# Fitting a nanobody to a Pseudovibrio TetR regulator

The site on this TetR-family transcriptional regulator from Pseudovibrio posed a mixed chemical problem. Aliphatic and aromatic surfaces lay beside acidic and basic side chains, so a binder had to cover the greasy parts without stripping water from charges it could not pair. Every structure and binding effect described here was computed, and none was measured.

Target sequence: MSIAEILTAKGRAADLLSAARDAFLSQGYKKTSVSEIADASGISMAHIYNFYPSKIDLACAVVAAEVVKLVARLETATDPNASASARLSKFLLMEFEETYRLLELNQGLADCLQVLERKRPEDFEELFRLVRQPMHTILHSGNLAEEFDLREVSQVARNIHAATMKFRFPQLHSQEPYDIQRKECIGVIKLVLKGVERR

Starting nanobody: QVQLQESGGGLVQAGGSLRLSCAASGNTSIINLMGWYRQAPGKEREFVAGIRGVSTNYADSVKGRFTISRDNAKNTVYLQMNSLKPEDTAVYYCAARDRIIFLYYWGQGTQVTVSS

Modelled complex:
Amino acid sequence: MSIAEILTAKGRAADLLSAARDAFLSQGYKKTSVSEIADASGISMAHIYNFYPSKIDLACAVVAAEVVKLVARLETATDPNASASARLSKFLLMEFEETYRLLELNQGLADCLQVLERKRPEDFEELFRLVRQPMHTILHSGNLAEEFDLREVSQVARNIHAATMKFRFPQLHSQEPYDIQRKECIGVIKLVLKGVERR
Amino acid sequence: QVQLQESGGGLVQAGGSLRLSCAASGNTSIINLMGWYRQAPGKEREFVAGIRGVSTNYADSVKGRFTISRDNAKNTVYLQMNSLKPEDTAVYYCAARDRIIFLYYWGQGTQVTVSS
Repeated sequence: MSIAEILTAKGRAADLLSAARDAFLSQGYKKTSVSEIADASGISMAHIYNFYPSKIDLACAVVAAEVVKLVARLETATDPNASASARLSKFLLMEFEETYRLLELNQGLADCLQVLERKRPEDFEELFRLVRQPMHTILHSGNLAEEFDLREVSQVARNIHAATMKFRFPQLHSQEPYDIQRKECIGVIKLVLKGVERR
Repeated sequence: QVQLQESGGGLVQAGGSLRLSCAASGNTSIINLMGWYRQAPGKEREFVAGIRGVSTNYADSVKGRFTISRDNAKNTVYLQMNSLKPEDTAVYYCAARDRIIFLYYWGQGTQVTVSS
């Protein structure tokens, strides 16, 4: 069941998440109250708690919805007819581009991500597992096409994700200008490809 | 699409024990977190305990006294409540959360009353 199908079936939850998104992603977690989301959505505090029992649960849902949309965009950004190496390179670069853009457009998102990591570390880790899923598919397909010869695909995906951590929500890790970070990202991607390509 | 059924509530003397059960049915494959909340008269619903895989979490007020567990074969979560106090008196709700938009599903609640 997709996000759209769930939100359609739970129409008030969709209104709530939209209002929560606008508040959390503009102001951040700390400056947002559930009371102000209630006012913006027209949903009572009591009714909100039937959907999400706390402020942090609501913030988790907002971030989760953004991650699902991000994963969908990353999946559509790669050409399925391209080589696995080309798809992997594109995926990693698009992850940098899309997460950079998300932080530029949503001034409160950095605070939300930092609070979620501290207060809901298991939810935070599950969200990164979702982001890794398209890469896992690419690596597996590369083995089938004999472009790669990887024994532990899931572990390789985790290793690549660890190696490229600086380029996921990059403003959280560095104050360098966009162009500098992008050039470094491309350089790291080249190292990753040399590490997975069959010789 | 997910249904939760609680059982095991009742009246017990202070210092006593109760075991609550929550059976999940319907589309349970979308659930990644189950737990218990409680609501005393005139108070807001509050978190008691949660379980995700093998990981458990408890409210400070119940740590050391309450234990949450799961029987995956039965899609059932249990709350063992020991050393009960009058302030534990509340309606206890089973909760489940989907993995997609983190939406919560609730049971109808079961009353726990601890007499002094």

Numbering runs sequentially along each chain, without an antibody scheme. In the starting model, CDR3 residues 100 to 104 covered the target's N-terminal helix, its Phe51–Pro53 segment and the helix carrying Asp57 to Ala64. The binder's Arg52, Ser55 and Arg97 met an acidic patch at target Glu122 and Asp123. Each design was made from, and compared with, the best one so far, called the parent sequence.

## CDR3 against the helices

The first design, containing Leu103Phe and Tyr105Gly, was predicted to bind far more loosely. Leu103 had rested against target Lys10, Phe51 and Tyr52, while Tyr105 only grazed Lys10. The variant could not be placed reliably on the target. A rigid ring may have crowded position 103, or glycine may have loosened the loop.

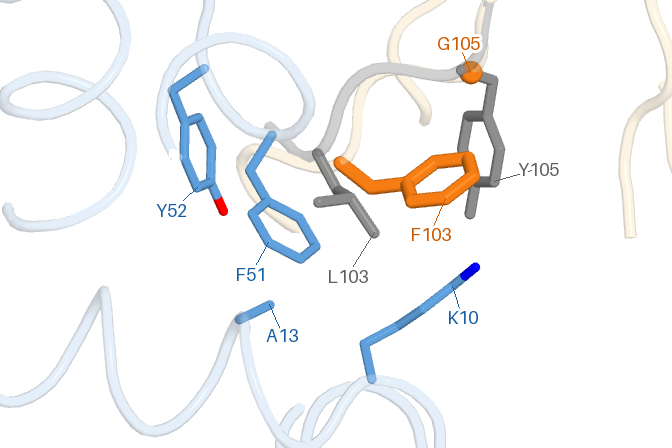
Leu103Phe and Tyr105Gly laid onto the parent pose, with old side chains gray, new ones orange, and target Lys10, Ala13, Phe51 and Tyr52 blue. Throughout, dashed lines are the polar contacts of just the one model drawn; only those that persist from model to model count as bonds in the text.

Pairing Leu103Asp with Tyr104Phe was strongly detrimental to modelled binding. No dependable pose emerged, but the old contacts suggested possible costs. Aspartate put a charge where leucine had met aromatic rings, and phenylalanine lacked the hydroxyl with which Tyr104 could hydrogen-bond to target Asp57.

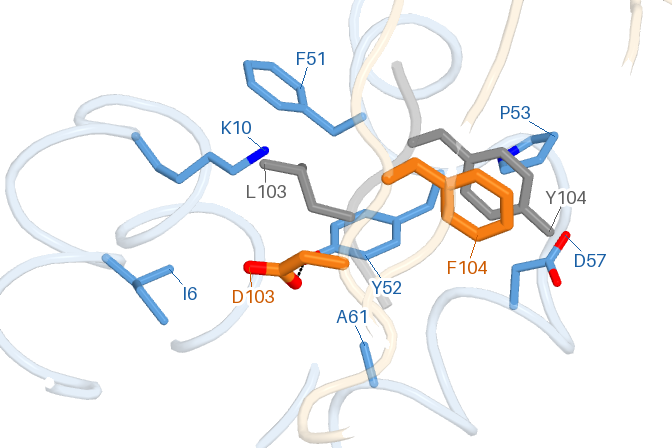
Leu103Asp and Tyr104Phe beside target Lys10, Phe51, Tyr52, Pro53 and Asp57.

With Ile100Tyr and Phe102Lys, predicted affinity improved, and this design became the parent sequence. Lys102 kept the ring's packing against target Cys60, Ala61 and Ala64, presumably through its methylenes, and traded contact with Asp123 for a salt bridge to Glu126. The binder's Asn32 and Arg52 also engaged that glutamate. Tyr100 left target Ile6 and made only glancing contacts, so the polar network seemed the likelier source of the gain, though neither swap was tested alone.

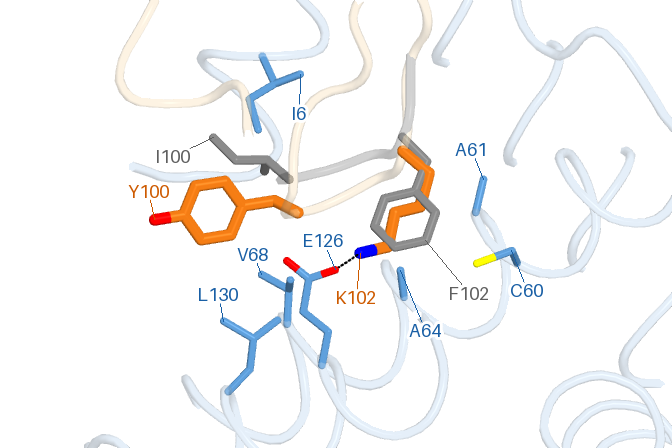
Ile100Tyr and Phe102Lys with target Ile6, Cys60, Ala61, Ala64, Val68 and Glu126.

The design carrying Ser55Arg and Lys102Tyr was expected to bind about as tightly as the parent sequence, and was not kept. Arg55 turned a hydrogen bond with target Glu122 into a salt bridge. Tyr102 covered target Cys60, Ala61, Ala64 and Asp123, but the network around Glu126 disappeared. Gains and losses may have cancelled.

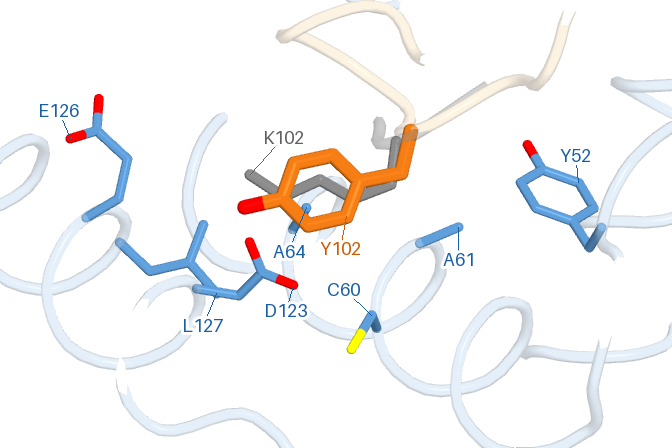
Lys102Tyr among target Cys60, Ala61, Ala64, Asp123 and Glu126.

Together, Ser55Arg, Tyr104Asn and Tyr105Lys were very harmful to computed binding, and left no trustworthy pose. Tyr104 had lain against target Tyr52, Pro53 and Asp57, with its backbone hydrogen-bonded to that of Phe51. Asparagine could in principle keep that bond but could not cover the same surface. Since Arg55 had just been tolerated and Tyr105 only brushed target Ile6, suspicion fell mainly on position 104.

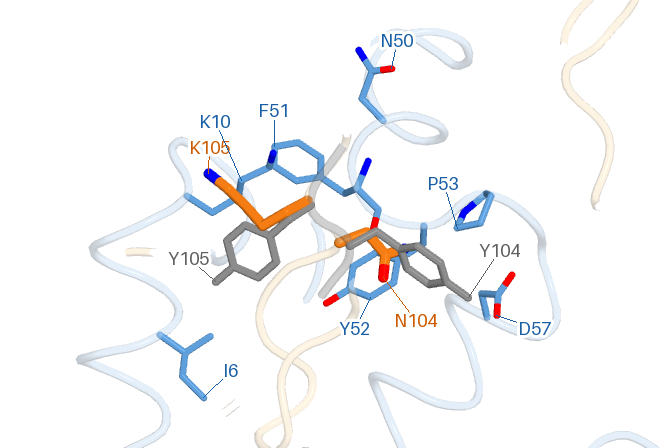
Tyr104Asn and Tyr105Lys laid onto the parent pose near target Ile6, Phe51, Tyr52, Pro53 and Asp57.

## The acidic patch and the N-terminal helix

Arg52Ser with Tyr100Leu brought a decline in predicted affinity. The binder's Arg52, in CDR2, had hydrogen-bonded to the backbone of target Glu122 and formed salt bridges with Asp123 and Glu126. The much shorter serine made no lasting contact, and the binder's Asn32 and Lys102 also let go of Glu126. Position 100 hardly touched the target before or after, which pointed to the acidic patch as the probable site of the loss.

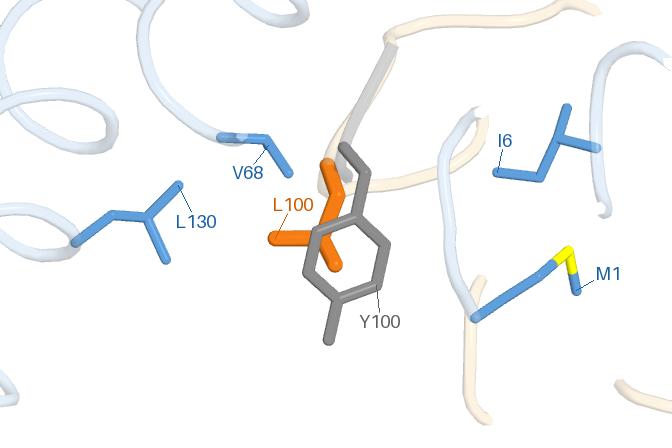
Tyr100Leu with target Met1, Ile6, Val68 and Leu130.

The sequence containing Ile101Val, Lys102Tyr and Leu103Ile bound more tightly in the prediction and became the new parent sequence. Val101 packed against target Ile3 and Leu7 instead of Ile6, keeping its backbone hydrogen bond to target Tyr52. Tyr102 again gained target Asp123 at the expense of the Glu126 network, and Ile103 kept leucine's partners. Tyr102 had earlier appeared in a neutral design, so a better fit of the aliphatic residues was plausible, but the credit belonged to the set.

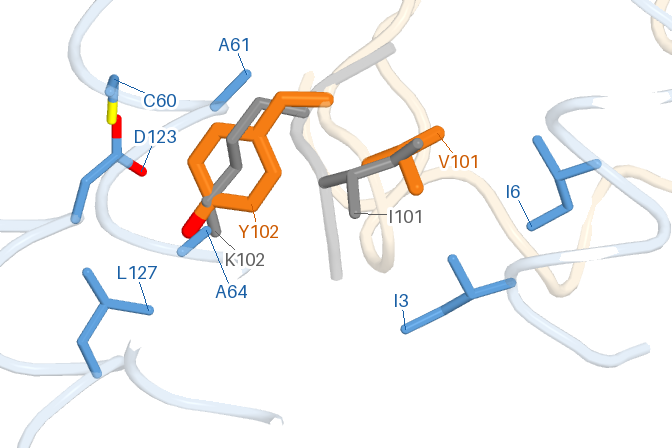
Ile101Val and Lys102Tyr with target Ile3, Ile6, Cys60, Ala61, Ala64 and Asp123.

For modelled binding, Ser55Arg plus Tyr100Ile was essentially neutral, and the parent sequence stayed. Arg55 again paired with target Glu122, while Ile100 touched target Ile3 as well as Ile6, where Tyr100 had by now settled. Salt bridges near solvent often barely repay the cost of desolvating their charges, which might explain why this one brought no evident reward.

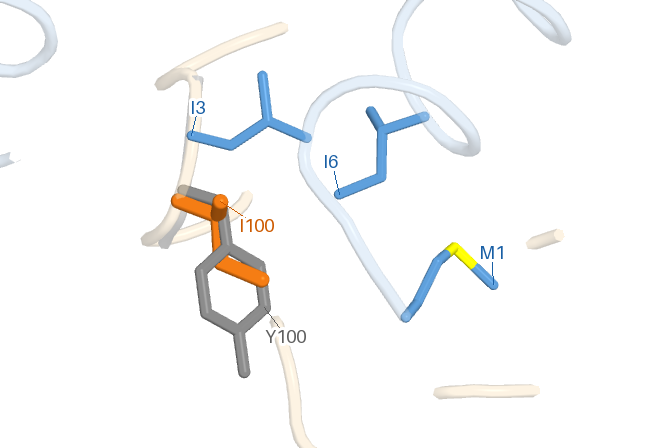
Tyr100Ile beside target Met1, Ile3 and Ile6.

After Arg52Lys and Arg97His, computed affinity fell steeply, and no convincing complex formed. Both arginines had made salt bridges to target Asp123. Lysine retains the charge but lacks guanidinium's flat array of hydrogen-bond donors, and histidine is shorter and mostly uncharged. Changing both may have left the aspartate without a good partner.

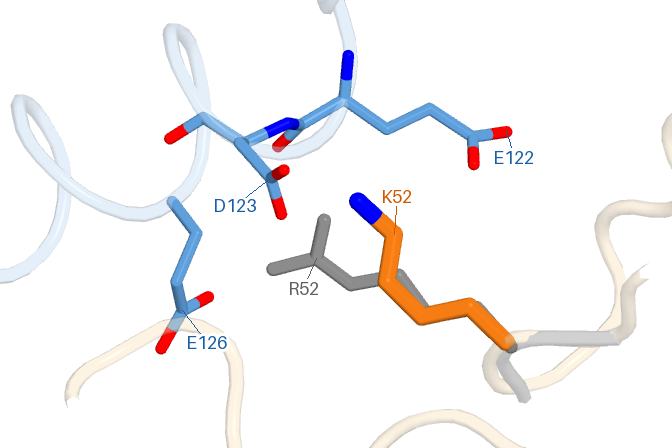
Arg52Lys laid onto the parent pose by target Glu122, Asp123 and Glu126.

The design with Arg52Trp and Ile103Met was predicted to hold the target much more weakly. Trp52 lay against target Glu122 and Glu126 without replacing arginine's polar bonds. Met103 kept target Lys10 and Phe51 but lost Tyr52. Elsewhere, Val101 shifted from target Leu7 to Leu17, Tyr105 left Lys10, and the binder's Arg97 came near the like charge of target Arg120. The swaps seemed to have disturbed the seating of CDR3 as a whole.

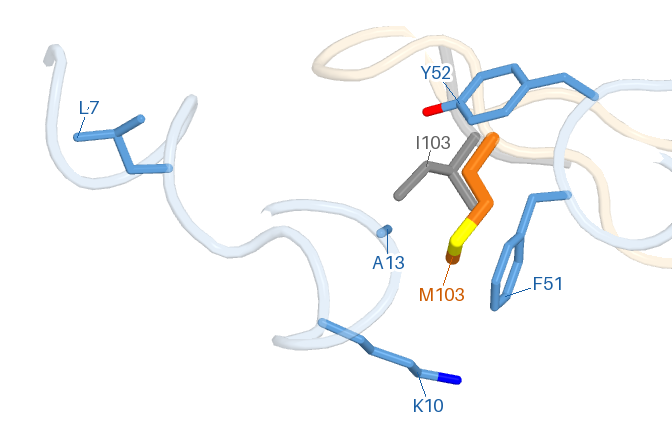
Ile103Met among target Leu7, Lys10, Ala13, Phe51 and Tyr52.

## The Phe51–Asp57 stretch and the CDR2 flank

Combining Tyr104Asn and Tyr105Glu was severely detrimental to predicted binding. Tyr105 had been leaning on target Lys10, so glutamate offered a possible charge pair, yet the variant found no credible pose. Any such attraction was perhaps outweighed by removing both rings, particularly that of Tyr104 from target Phe51, Pro53 and Asp57.

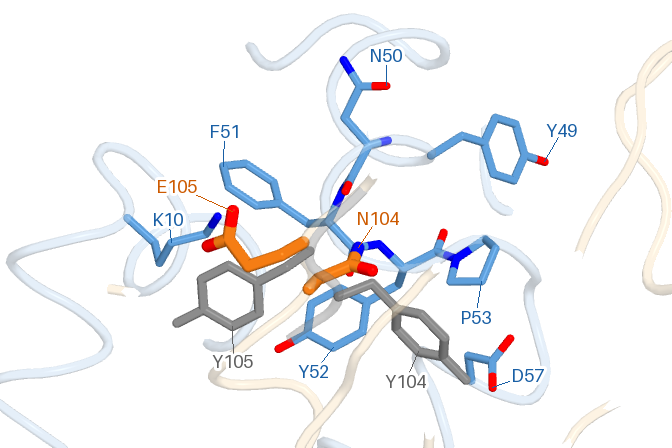
Tyr104Asn and Tyr105Glu laid onto the parent pose with target Lys10, Phe51, Pro53 and Asp57.

With Arg52Gln, Ser55Arg and Tyr100Ile, expected affinity hardly departed from that of the parent sequence, which was retained. Gln52 hydrogen-bonded to target Asp123 in place of the salt bridge, and Arg55 paired with Glu122. Ile100 had no persistent contact, and the binder's Arg97 approached target Arg120. Position 52 could apparently do without a charge, at least with an amide there and Arg55 nearby.

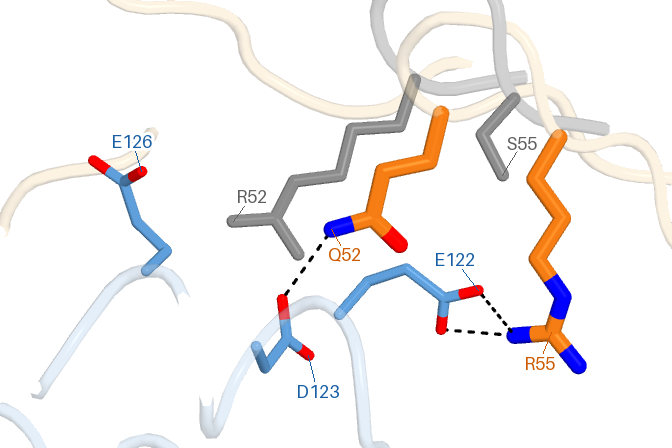
Arg52Gln and Ser55Arg facing target Glu122, Asp123 and Glu126.

The sequence containing Tyr100Phe, Tyr104Asn and Tyr105Phe was computed to bind far more loosely, and its placement was uncertain. The phenylalanines preserved the rings that had met target Ile6 and Lys10, leaving Asn104 as the one drastic change. Every design carrying it had now fared very badly, which implicated the loss of Tyr104 without isolating it.

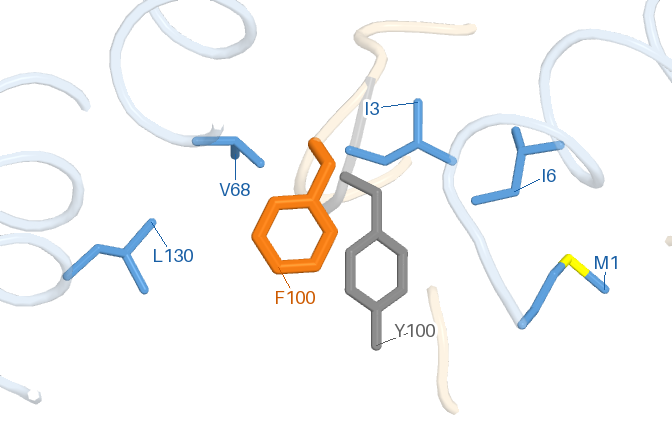
Tyr100Phe laid onto the parent pose near target Met1, Ile3 and Ile6.

Ser55Trp, Tyr102Ser and Ile103Leu were together highly unfavorable for modelled binding, and gave no reliable complex to inspect. Leucine had served at 103 in the starting nanobody, so the other swaps were more suspect. Serine would have uncovered target Cys60, Ala61 and Ala64, while tryptophan put bulk where a small hydroxyl had bonded to target Glu122.

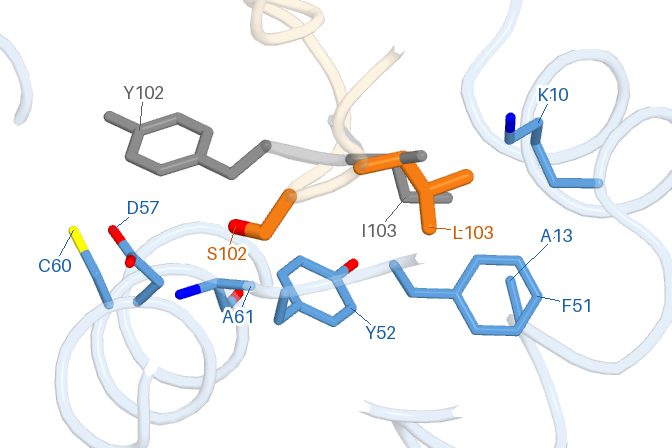
Tyr102Ser and Ile103Leu laid onto the parent pose with target Lys10, Phe51, Tyr52, Cys60 and Ala61.

## Around the target's Asp123

Leu33Lys with Arg52Gln raised predicted affinity, and both swaps passed into the parent sequence. Gln52 again replaced arginine's wider contacts with a hydrogen bond to target Asp123, and Ser55 now packed against Glu122. In CDR1, Leu33 had made no consistent contact, whereas Lys33 sat near target Arg120, nominally a repulsion. Lysine did restore the positive charge lost at 52, but the contacts did not explain the gain.

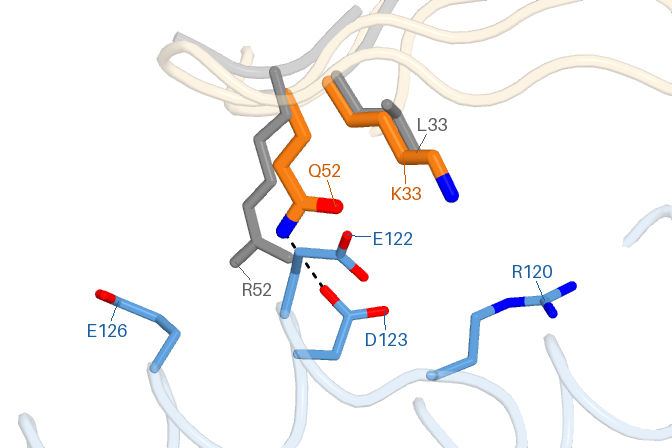
Leu33Lys and Arg52Gln with target Arg120, Glu122, Asp123 and Glu126.

The design containing Ser55Leu and Tyr102Phe was predicted to bind more loosely. Leu55 only skimmed target Glu122, where serine had packed, and offered the carboxylate nothing polar. Phe102 kept tyrosine's contacts with target Cys60, Ala61, Ala64 and Asp123. The visible loss was therefore at 55, although the missing tyrosine hydroxyl might also have mattered beside an acidic surface.

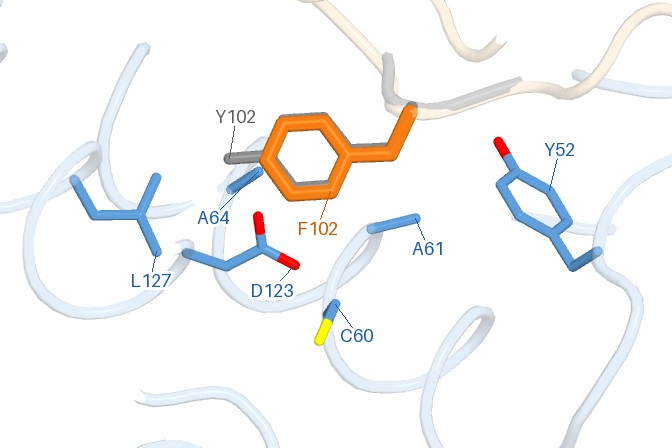
Tyr102Phe among target Cys60, Ala61, Ala64 and Asp123.

Tyr102Arg with Ile103Leu was detrimental to computed binding. Arg102 kept the packing against target Cys60, Ala61 and Ala64 and formed salt bridges with Asp123 and Glu126. Asn32 regained its bond to target Glu126 and Leu103 added target Phe51, while Tyr100 lost Ile3. The richer contacts did not account for the decline; desolvating arginine or losing isoleucine's β-branch might have cost more than they returned.

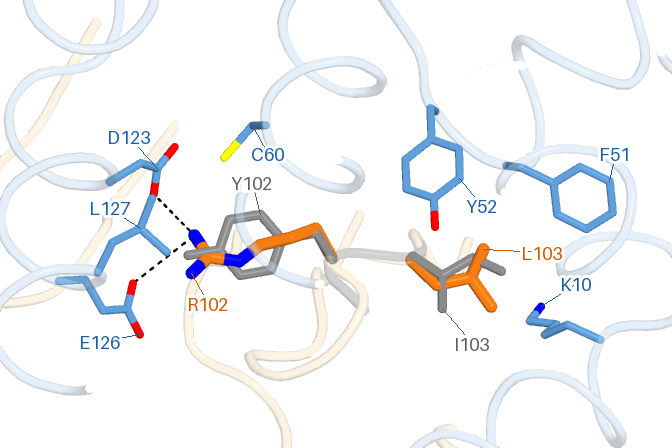
Tyr102Arg and Ile103Leu with target Lys10, Phe51, Tyr52, Cys60, Asp123 and Glu126.

## The whole interface

The best design overall carried Leu33Lys, Arg52Gln, Ile100Tyr, Ile101Val, Phe102Tyr and Leu103Ile. It had a confidently modelled interface and was predicted to bind far better than the starting nanobody.

Final sequence: QVQLQESGGGLVQAGGSLRLSCAASGNTSIINKMGWYRQAPGKEREFVAGIQGVSTNYADSVKGRFTISRDNAKNTVYLQMNSLKPEDTAVYYCAARDRYVYIYYWGQGTQVTVSS

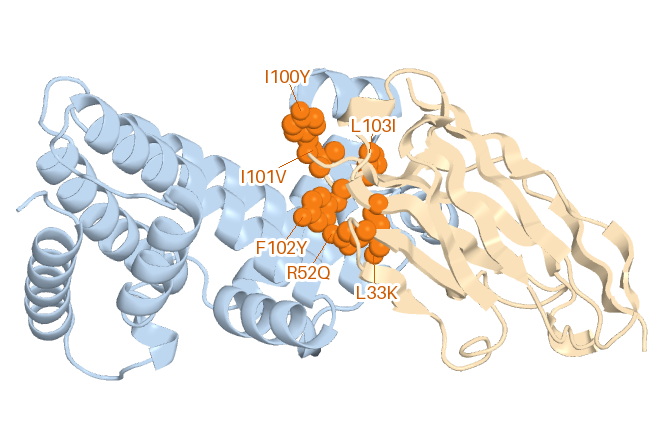
The final complex, with the target pale blue, the binder pale orange and side chains that differ from the start as orange spheres.

The predictions favored a largely hydrophobic CDR3 at the center of the interface. That meant valine at 101 against the target's N-terminal helix, isoleucine at 103 against target Lys10 and Tyr52, and tyrosine at 104 to cover Pro53 and hydrogen-bond to Asp57. Position 102 called for enough side chain to cover target Cys60, Ala61 and Ala64, with tyrosine in the best design and lysine also workable. Position 100 accepted tyrosine or isoleucine. The framework's Tyr37 and Trp106 also rested on target Pro53, but were never varied.

At the acidic patch, the predictions favored keeping Arg97 on target Asp123, with serine or arginine at 55 and arginine or glutamine at 52, the glutamine doing best alongside Lys33. Extra salt bridges were no dependable route to tighter predicted binding. The choices to avoid, each seen only in combination with other swaps, were asparagine or phenylalanine at 104, aspartate, phenylalanine or methionine at 103, serine or arginine at 102, serine, lysine or tryptophan at 52, and bulky hydrophobic side chains at 55.